Our target is a bacterial YdhG-like domain-containing protein, or possibly one domain of it. The site we are looking at spans several strands, the neighbouring loops and a helical stretch.

Here is the target sequence: MEVARPGDRAVSWGWGPKKMSEAYAYALTYKDHVNLGFYRGADLPDPHGRLKGTGKSMRHLSIRHPDEVSDPAVRDLIVAAREERRKTLGLPG

And here is the starting binder, a nanobody: QVQLVESGGGLVQPGGSLRLSCVASGFTSSPNVMNWFRQAPGKEREFVAGVFSSGGGTYYADSVKGRFTVSRDDAKNTVYLQMNSLKPEDTGVYYCKRFDLYSGESLWGQGTQVTVSS

Here is the predicted structure of the unmutated complex.
């Protein structure tokens, strides 16, 4: 589910419309890049150190070129984030 | 069955314009990135332009900034590449690629030929 978040200047994706309980990813658009963020990014495996951020739970990676989403590390982070939220919400696979 | 089908390629003179389309079919509604790439004979595939779903940003390779515009019409499941002021170095096969932000999976289209020649 894709949800616009005007107050956060973001678009988010998740299992439902609720930001912190049901969303697993978001995008913030800046002048020269997009941050692909994960609401529970601190809980995700990040073996290659791709995630940035110092907050309690949220992490992101900066995408300056949209082709960077083709990197397997980005795919693996998305899958891990989606699964973390699916399992926490008790949803079937 | 999911697929991406590019169209709109052709032969055009330098300075001309073409509009490419990429129709996505069979996909569930999900957040995604749609990119255009091109490949000249004997060269590697290179990024041209890209757009995030639903109000996301657009991005361009330096070589096409100001000449190309990427856009999408979600009602038609279609992404467009408006190519203006075409140059011979723009010649190649143009591919669209969809990356699904929900599943982490990607898919390529089969491509459409663009030839810019006198």
């Amino acid at each position: 589910m894709e949800v616009a978040r005007p107050g956060d200047r973001a678009v988010s994706w998740g299992w439902g419309p609720k930001k912190m309980s049901e969303a697993y990813a978001y995008a913030l658009t800046y002048k020269d890049h997009v941050n692909l963020g994960f609401y529970r990014g601190a809980d995700l495996p990040d073996p290659h150190g791709r995630l940035k951020g110092t907050g309690k739970s949220m992490r992101h990676l900066s995408i300056r070129h949209p082709d960077e989403v083709s990197d397997p590390a980005v795919r693996d982070l998305i899958v891990a984030a989606r699964e973390e939220r699916r399992k926490t919400l008790g949803l079937p696979g | 069955q999911v697929q991406l089908v590019e169209s709109g390629g052709g032969l055009v003179q330098p300075g001309g314009s073409l509009r490419l389309s990429c129709v996505a079919s069979g996909f569930t509604s999900s957040p995604n990135v749609m990119n255009w790439f091109r490949q000249a004979p004997g060269k590697e595939r290179e990024f041209v332009a890209g757009v995030f779903s639903s109000g996301g940003g657009t991005y361009y390779a330096d070589s096409v900034k100001g000449r190309f515009t990427v856009s999408r019409d979600d009602a038609k499941n279609t992404v467009y590449l408006q190519m203006n002021s075409l140059k011979p170095e723009d010649t190649g096969v143009y591919y669209c690629k969809r990356f699904d932000l929900y599943s982490g999976e990607s898919l390529w289209g089969q491509g459409t030929q663009v030839t810019v020649s006198s």

Residues are numbered sequentially along each chain, without an antibody numbering scheme. The target's strands contribute V11, W13, V34, L36 and I63, its loops K31, D32, R64 and H65, and its helices P66, D67, V69 and I78.

Every structure and every change in binding here is a computer prediction, and none is measured. We compare each design with the baseline, the best one so far. At the outset that is the starting nanobody, which the model cannot place on the target with confidence.

We begin with P31V in CDR1 and G56L in CDR2, and the prediction is a large gain in affinity. The binder now has a well-defined position. Its V31 rests against the target's V11 and W13, while its L56 lies along the target's K31. Valine suits a hydrophobic strand surface, and leucine can cover the nonpolar stem of a lysine. The mutations arrive together, so we cannot credit either alone. Both go into the baseline.

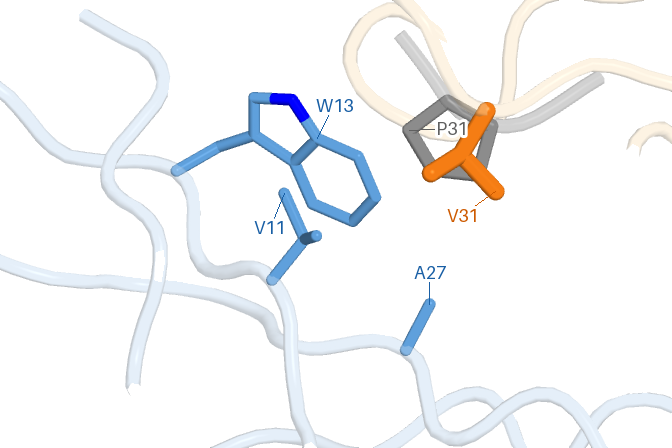
P31V beside the target's V11, W13 and A27, with the old binder laid onto the new pose; the old side chain is gray, the new one orange and the target's residues blue. Dashes in these pictures mark polar contacts in a single prediction; only those that persist from model to model count as bonds in the text.

Now we evaluate Y59E, in CDR2. This binder is predicted to bind far more weakly than the baseline. The tyrosine hydrogen-bonds to the backbone of the target's D32 and R64 and leans on H65 and P66. With glutamate, the model no longer settles on a placement. This particular baseline apparently depends on the tyrosine's contacts, so we keep it.

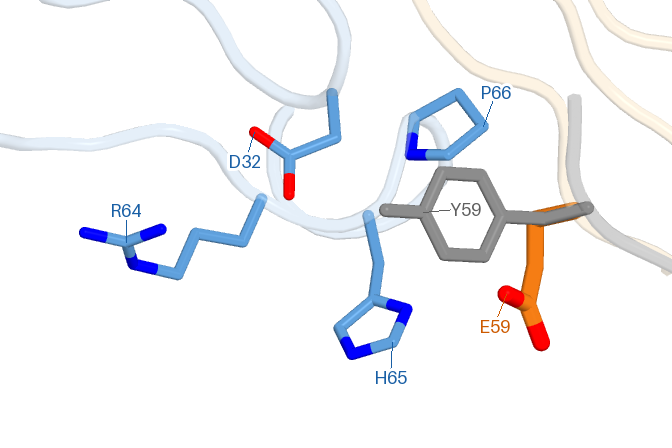
Y59E laid onto the earlier design's pose, with the target's D32, R64, H65 and P66.

Swapping in S29W, in CDR1, is expected to leave us a much weaker binder. Serine makes a hydrogen bond to the target's E2, whereas tryptophan only grazes that residue. Farther away, the binder's F52 loses the target's H33, and its G57 loses a backbone hydrogen bond with the target's K31. A small hydroxyl suits a carboxylate, and the bulky ring may also shift the whole binder.

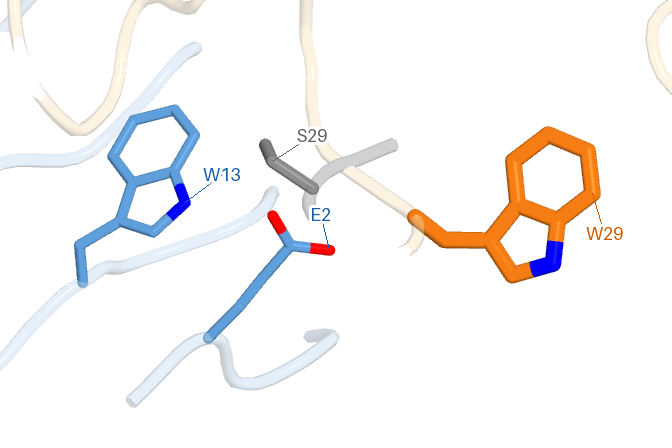
S29W with the target's E2 and W13.

G104I, in CDR3, seems in the model to diminish affinity sharply. Glycine hardly reaches the target's R75 and I78, and isoleucine makes real contact with I78 and V79. But the binder's N35 loses its hydrogen bond and packing with the target's P66, and its framework F47 comes away from D67. One reading is that the added bulk levers the binder off contacts that matter more.

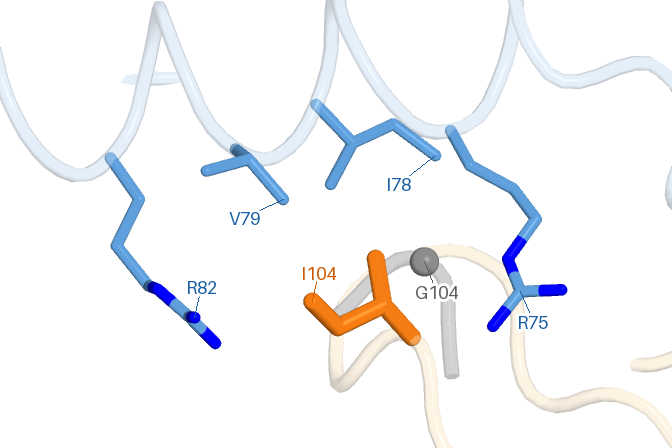
G104I with the target's R75, I78, V79 and R82.

Next we take S54G with Y59Q, both in CDR2: a large computed loss in affinity. The serine only brushes the target's T29 and Y30, while the tyrosine has its hydrogen bonds to the D32 and R64 backbone. The variant cannot be placed reliably. Losing the tyrosine may again be responsible, but glycine could also loosen the loop, and we cannot separate the two.

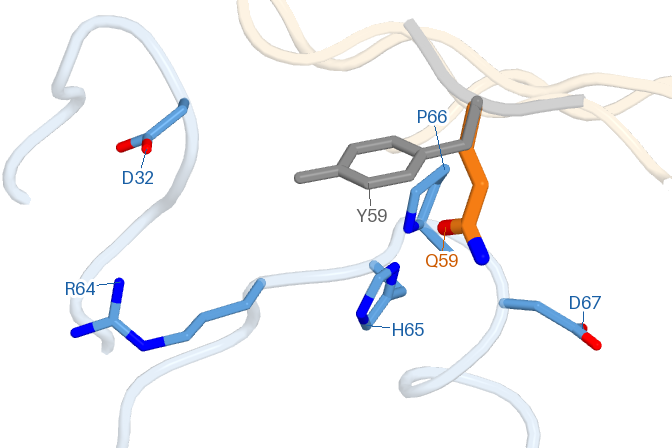
Y59Q laid onto the earlier design's pose, with the target's D32, R64, H65, P66 and D67.

We evaluate F99L together with S103E, in CDR3, and predicted binding is far weaker than the baseline's. The binder's F99 sits against the target's V69, V74 and I78, and its S103 skims I78, V79 and R82. After the change, no dependable pose remains. Leucine may fill that hydrophobic patch less well, or glutamate may be uncomfortable at its edge, or both.

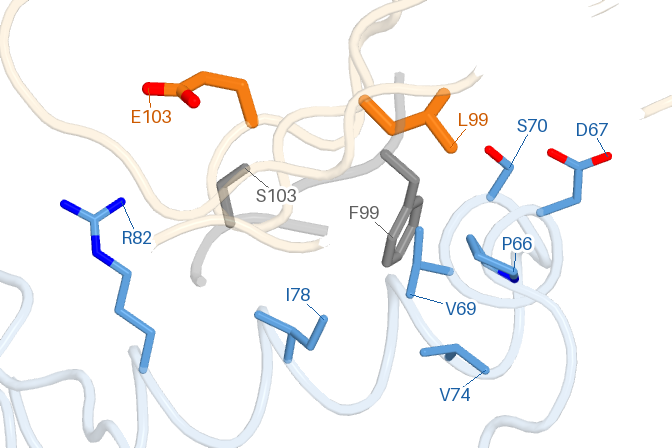
F99L and S103E with the target's P66, D67, V69, S70, V74, I78 and R82.

Putting Y102L into CDR3 should, by the prediction, give a weaker binder. Tyrosine lies against the target's W13, and its backbone hydrogen-bonds to Y24. Leucine touches V11, S12, W13, A25 and Y26, but that hydrogen bond is gone. The binder's S54 picks up the target's T29, while its V31 loses W13 and its G57 loses the bond with K31. The leucine seems to settle differently, at the expense of the contacts around it.

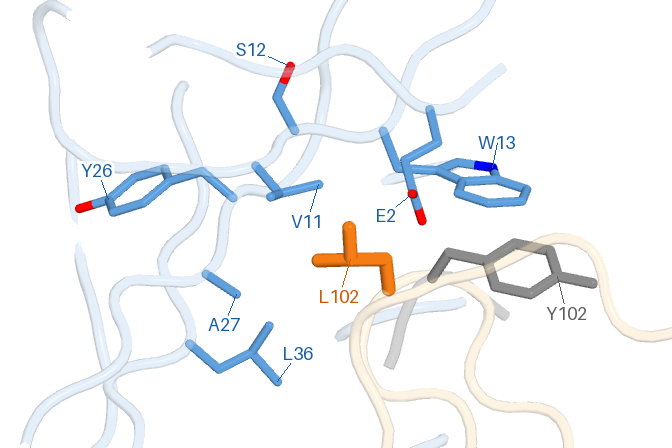
Y102L with the target's E2, V11, S12, W13, Y26, A27 and L36.

G50P, in CDR2, appears to cut predicted affinity severely. The glycine makes only glancing contact with the target's P66, yet with proline there the model finds no convincing complex. Proline adds bulk and constrains the backbone, and either could disturb the surface that receives P66.

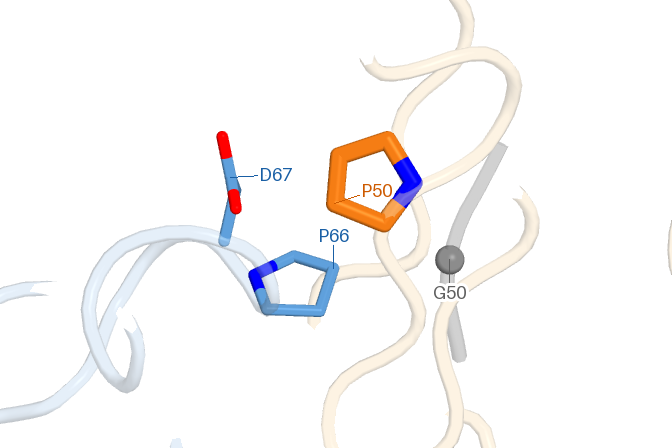
G50P laid onto the earlier design's pose, with the target's P66 and D67.

For V33G, in CDR1, the model returns a large loss in affinity. The valine nestles against the target's P66 and V69, a good match of small nonpolar groups. Glycine has no side chain to offer them, and the binder's placement becomes uncertain. We probably lose both the packing and some stiffness in the loop.

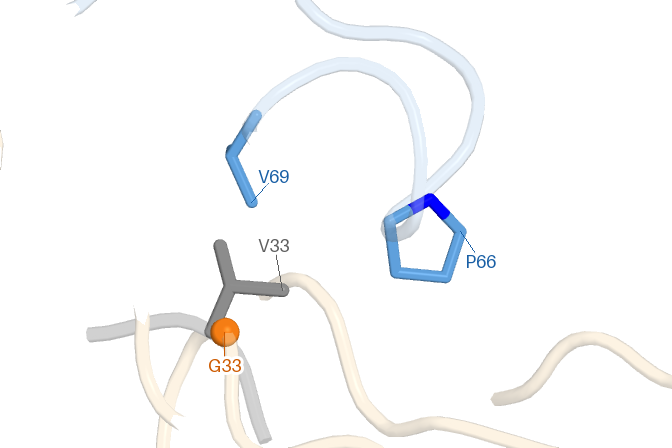
V33G laid onto the earlier design's pose, with the target's P66 and V69.

Now we evaluate L101F, in CDR3. This binder is predicted to bind more strongly than the baseline. Leucine contacts the target's W13 and L36, and phenylalanine keeps those while extending to V34 and I63. The binder's F37 also comes up against the target's D67. The larger, flat ring plausibly fills this hydrophobic face of the strands more completely. We carry L101F forward with P31V and G56L.

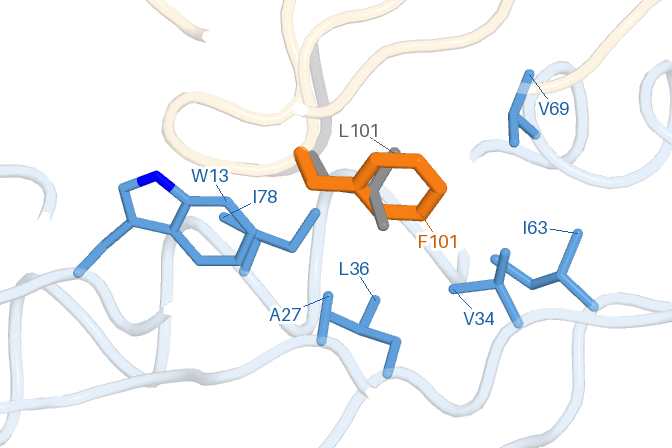
L101F with the target's W13, A27, V34, L36, I63, V69 and I78.

Swapping in F101M is expected to leave the binder weaker. Methionine still reaches the target's W13, V34 and I63 but gives up L36, although the binder's Y59 gains some packing with the target's R64. A thin, flexible chain seems to cover this surface less well than a ring, so phenylalanine stays.

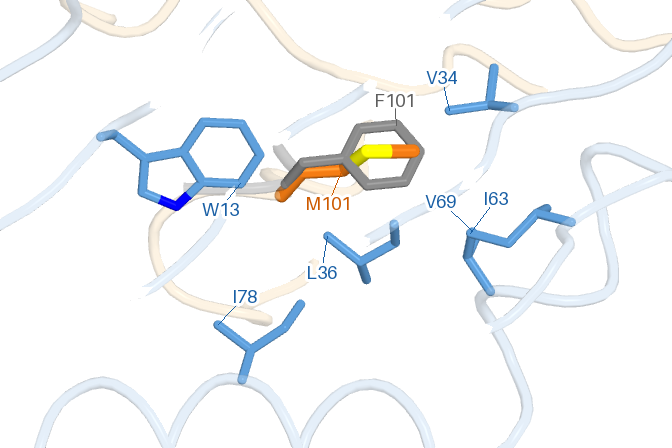
F101M with the target's W13, V34, L36, I63, V69 and I78.

G50N seems to lower modelled affinity a great deal. Asparagine presses on the target's P66, which glycine scarcely meets. In exchange, the binder's N35 loses both its packing and its hydrogen bond there, and its F37 loses the target's D67. The new side chain likely occupies room that P66 needs in order to reach N35.

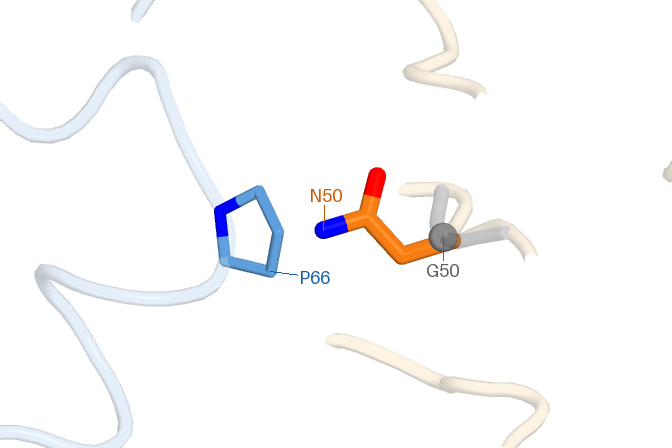
G50N with the target's P66.

We turn to F101D with G104P, in CDR3: a large predicted loss in affinity. The phenylalanine covers the target's W13, V34, L36 and I63, and the glycine lies just within reach of R75 and I78. The variant has no trustworthy pose. A charge on that greasy surface would be costly, and proline could bend the loop, but this design does not tell us their shares.

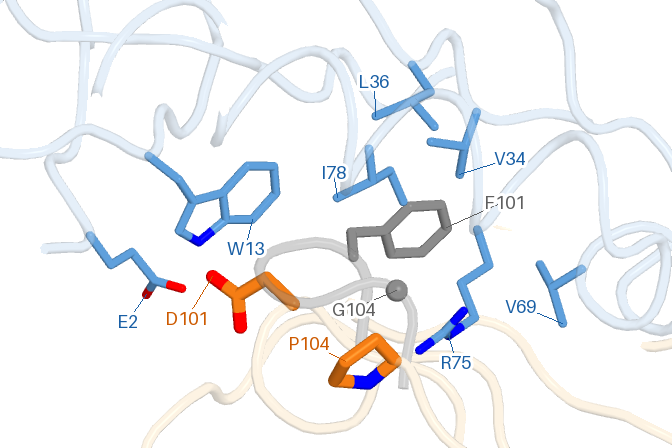
F101D and G104P laid onto the earlier design's pose, with the target's E2, W13, V34, L36, V69, R75 and I78.

We evaluate F52N in CDR2 alongside G104Q in CDR3, and computed binding is far weaker than the baseline's. The binder's F52 spans the target's V34, I63, H65 and P66, and again the model cannot position the variant with confidence. A small amide is probably a poor substitute for that ring. But position 104 also gains a side chain beside the target's helix, so the blame remains undivided.

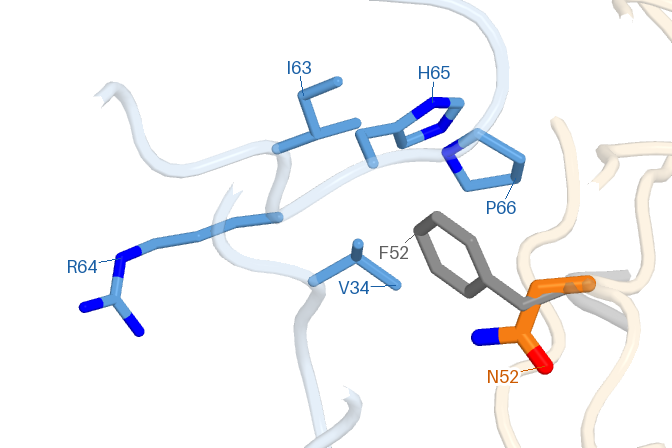
F52N laid onto the earlier design's pose, with the target's V34, I63, R64, H65 and P66.

Bringing Y102F and S103E into CDR3 is predicted to make a weaker binder. Phenylalanine keeps the contact with the target's W13 and the backbone hydrogen bond to Y24, and adds M1. Glutamate, like serine, only skims I78, V79 and R82, with no salt bridge to the arginine. These contacts do not explain the loss, and either mutation could be responsible.

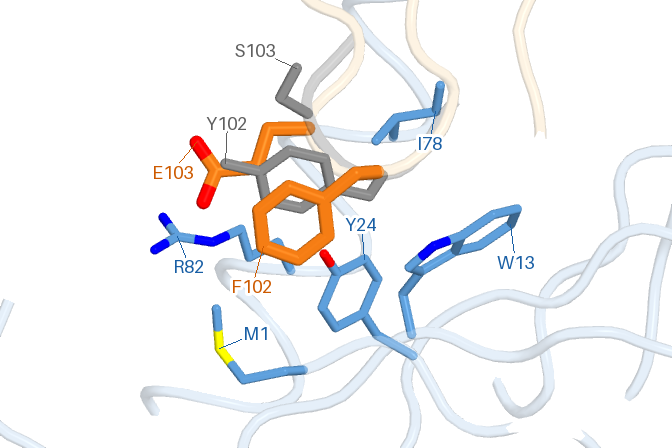
Y102F and S103E with the target's M1, W13, Y24, I78 and R82.

S103A seems, in the calculation, to diminish affinity. Alanine stays in faint contact with the target's I78 and V79 and loses the serine's light touch on R82. That is little to account for the result, though the hydroxyl may suit this partly polar edge.

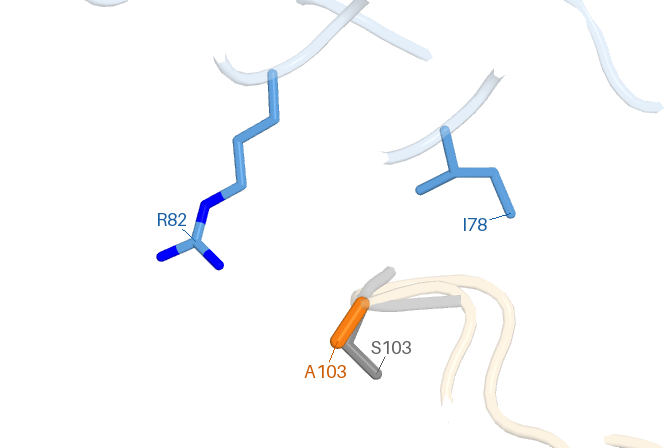
S103A with the target's I78 and R82.

Next is Y59E, on the baseline that now carries F101: a predicted gain in affinity. Glutamate keeps the contacts with the target's H65 and P66, and trades the tyrosine's hydrogen bonds to the D32 and R64 backbone for one to the backbone of D67. A carboxylate suits the exposed backbone amides at the start of a helix. Meanwhile, the binder's F37 loses the target's D67, its F47 loses H65, and its K97 loses a hydrogen bond to S70.

Recall that this same mutation fared far worse earlier. The two backgrounds differ only by L101F, so perhaps a firmer anchor in CDR3 lets the binder give up the tyrosine and settle into this arrangement. Y59E joins the baseline.

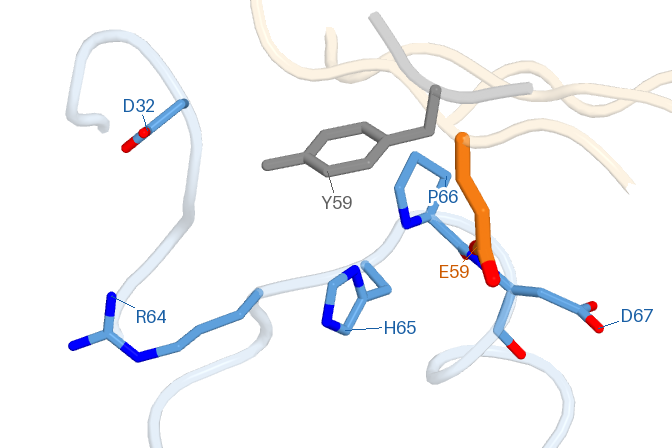
Y59E with the target's D32, R64, H65, P66 and D67.

We evaluate G50F, and this binder is predicted to bind far more weakly than the baseline. Where glycine hardly meets the target's P66, the ring contacts H65, P66 and V69. The binder's F47 gains P66, its F101 gains I63, and its E59 hydrogen-bonds to H65. Yet its V33 loses P66 and V69, and its N35 loses the hydrogen bond to the P66 backbone. As with asparagine, a side chain here appears to displace more valuable contacts.

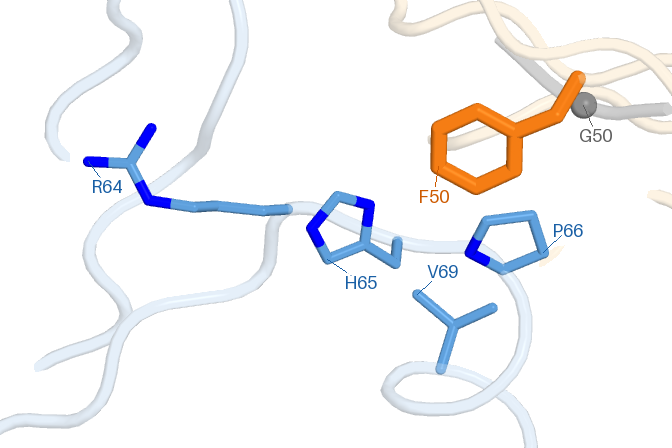
G50F with the target's R64, H65, P66 and V69.

The best design overall therefore carries P31V, G56L, Y59E and L101F. It has a confidently modelled interface and is predicted to bind far better than the start.

Here is its sequence: QVQLVESGGGLVQPGGSLRLSCVASGFTSSVNVMNWFRQAPGKEREFVAGVFSSGLGTEYADSVKGRFTVSRDDAKNTVYLQMNSLKPEDTGVYYCKRFDFYSGESLWGQGTQVTVSS

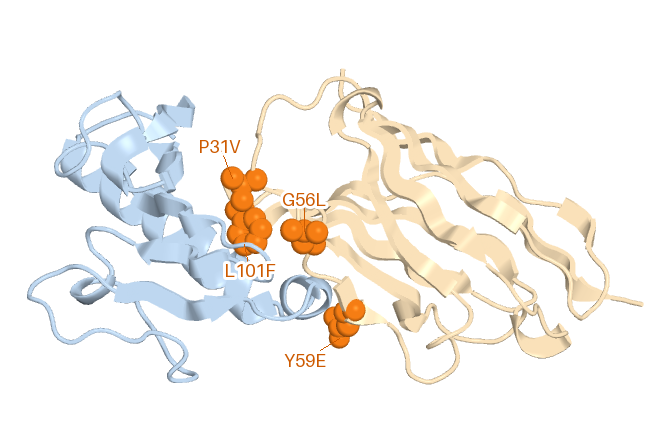
The whole final complex, with the target pale blue, the binder pale orange and the side chains that differ from the start as orange spheres.

So what does this target want? The predictions favor hydrophobic cover for its strands. In the binder, that means V31 against V11 and W13, Y102 against W13 with its backbone bonded to Y24, and F101 across W13, V34, L36 and V69. At 101, the ring does better than leucine or methionine. The binder's F52 covers the target's V34 and the run from I63 to P66, and its F99 meets V69 and I78.

Around the target's P66, the predictions favor a close fit, with the binder's V33 supplying a small nonpolar side chain, N35 a hydrogen bond and G50 empty space. Glutamate at 59 is favored only with F101 in place. At the rim, the binder's S29 and S30 hydrogen-bond to the target's E2, while S54 and L56 hold K31.

They argue against bulk at binder positions 29, 50 and 104, against stripping the side chain from 33, and against trading away the serine at 103. Above all, they disfavor new contacts that cost the binder its existing hold on the target's P66.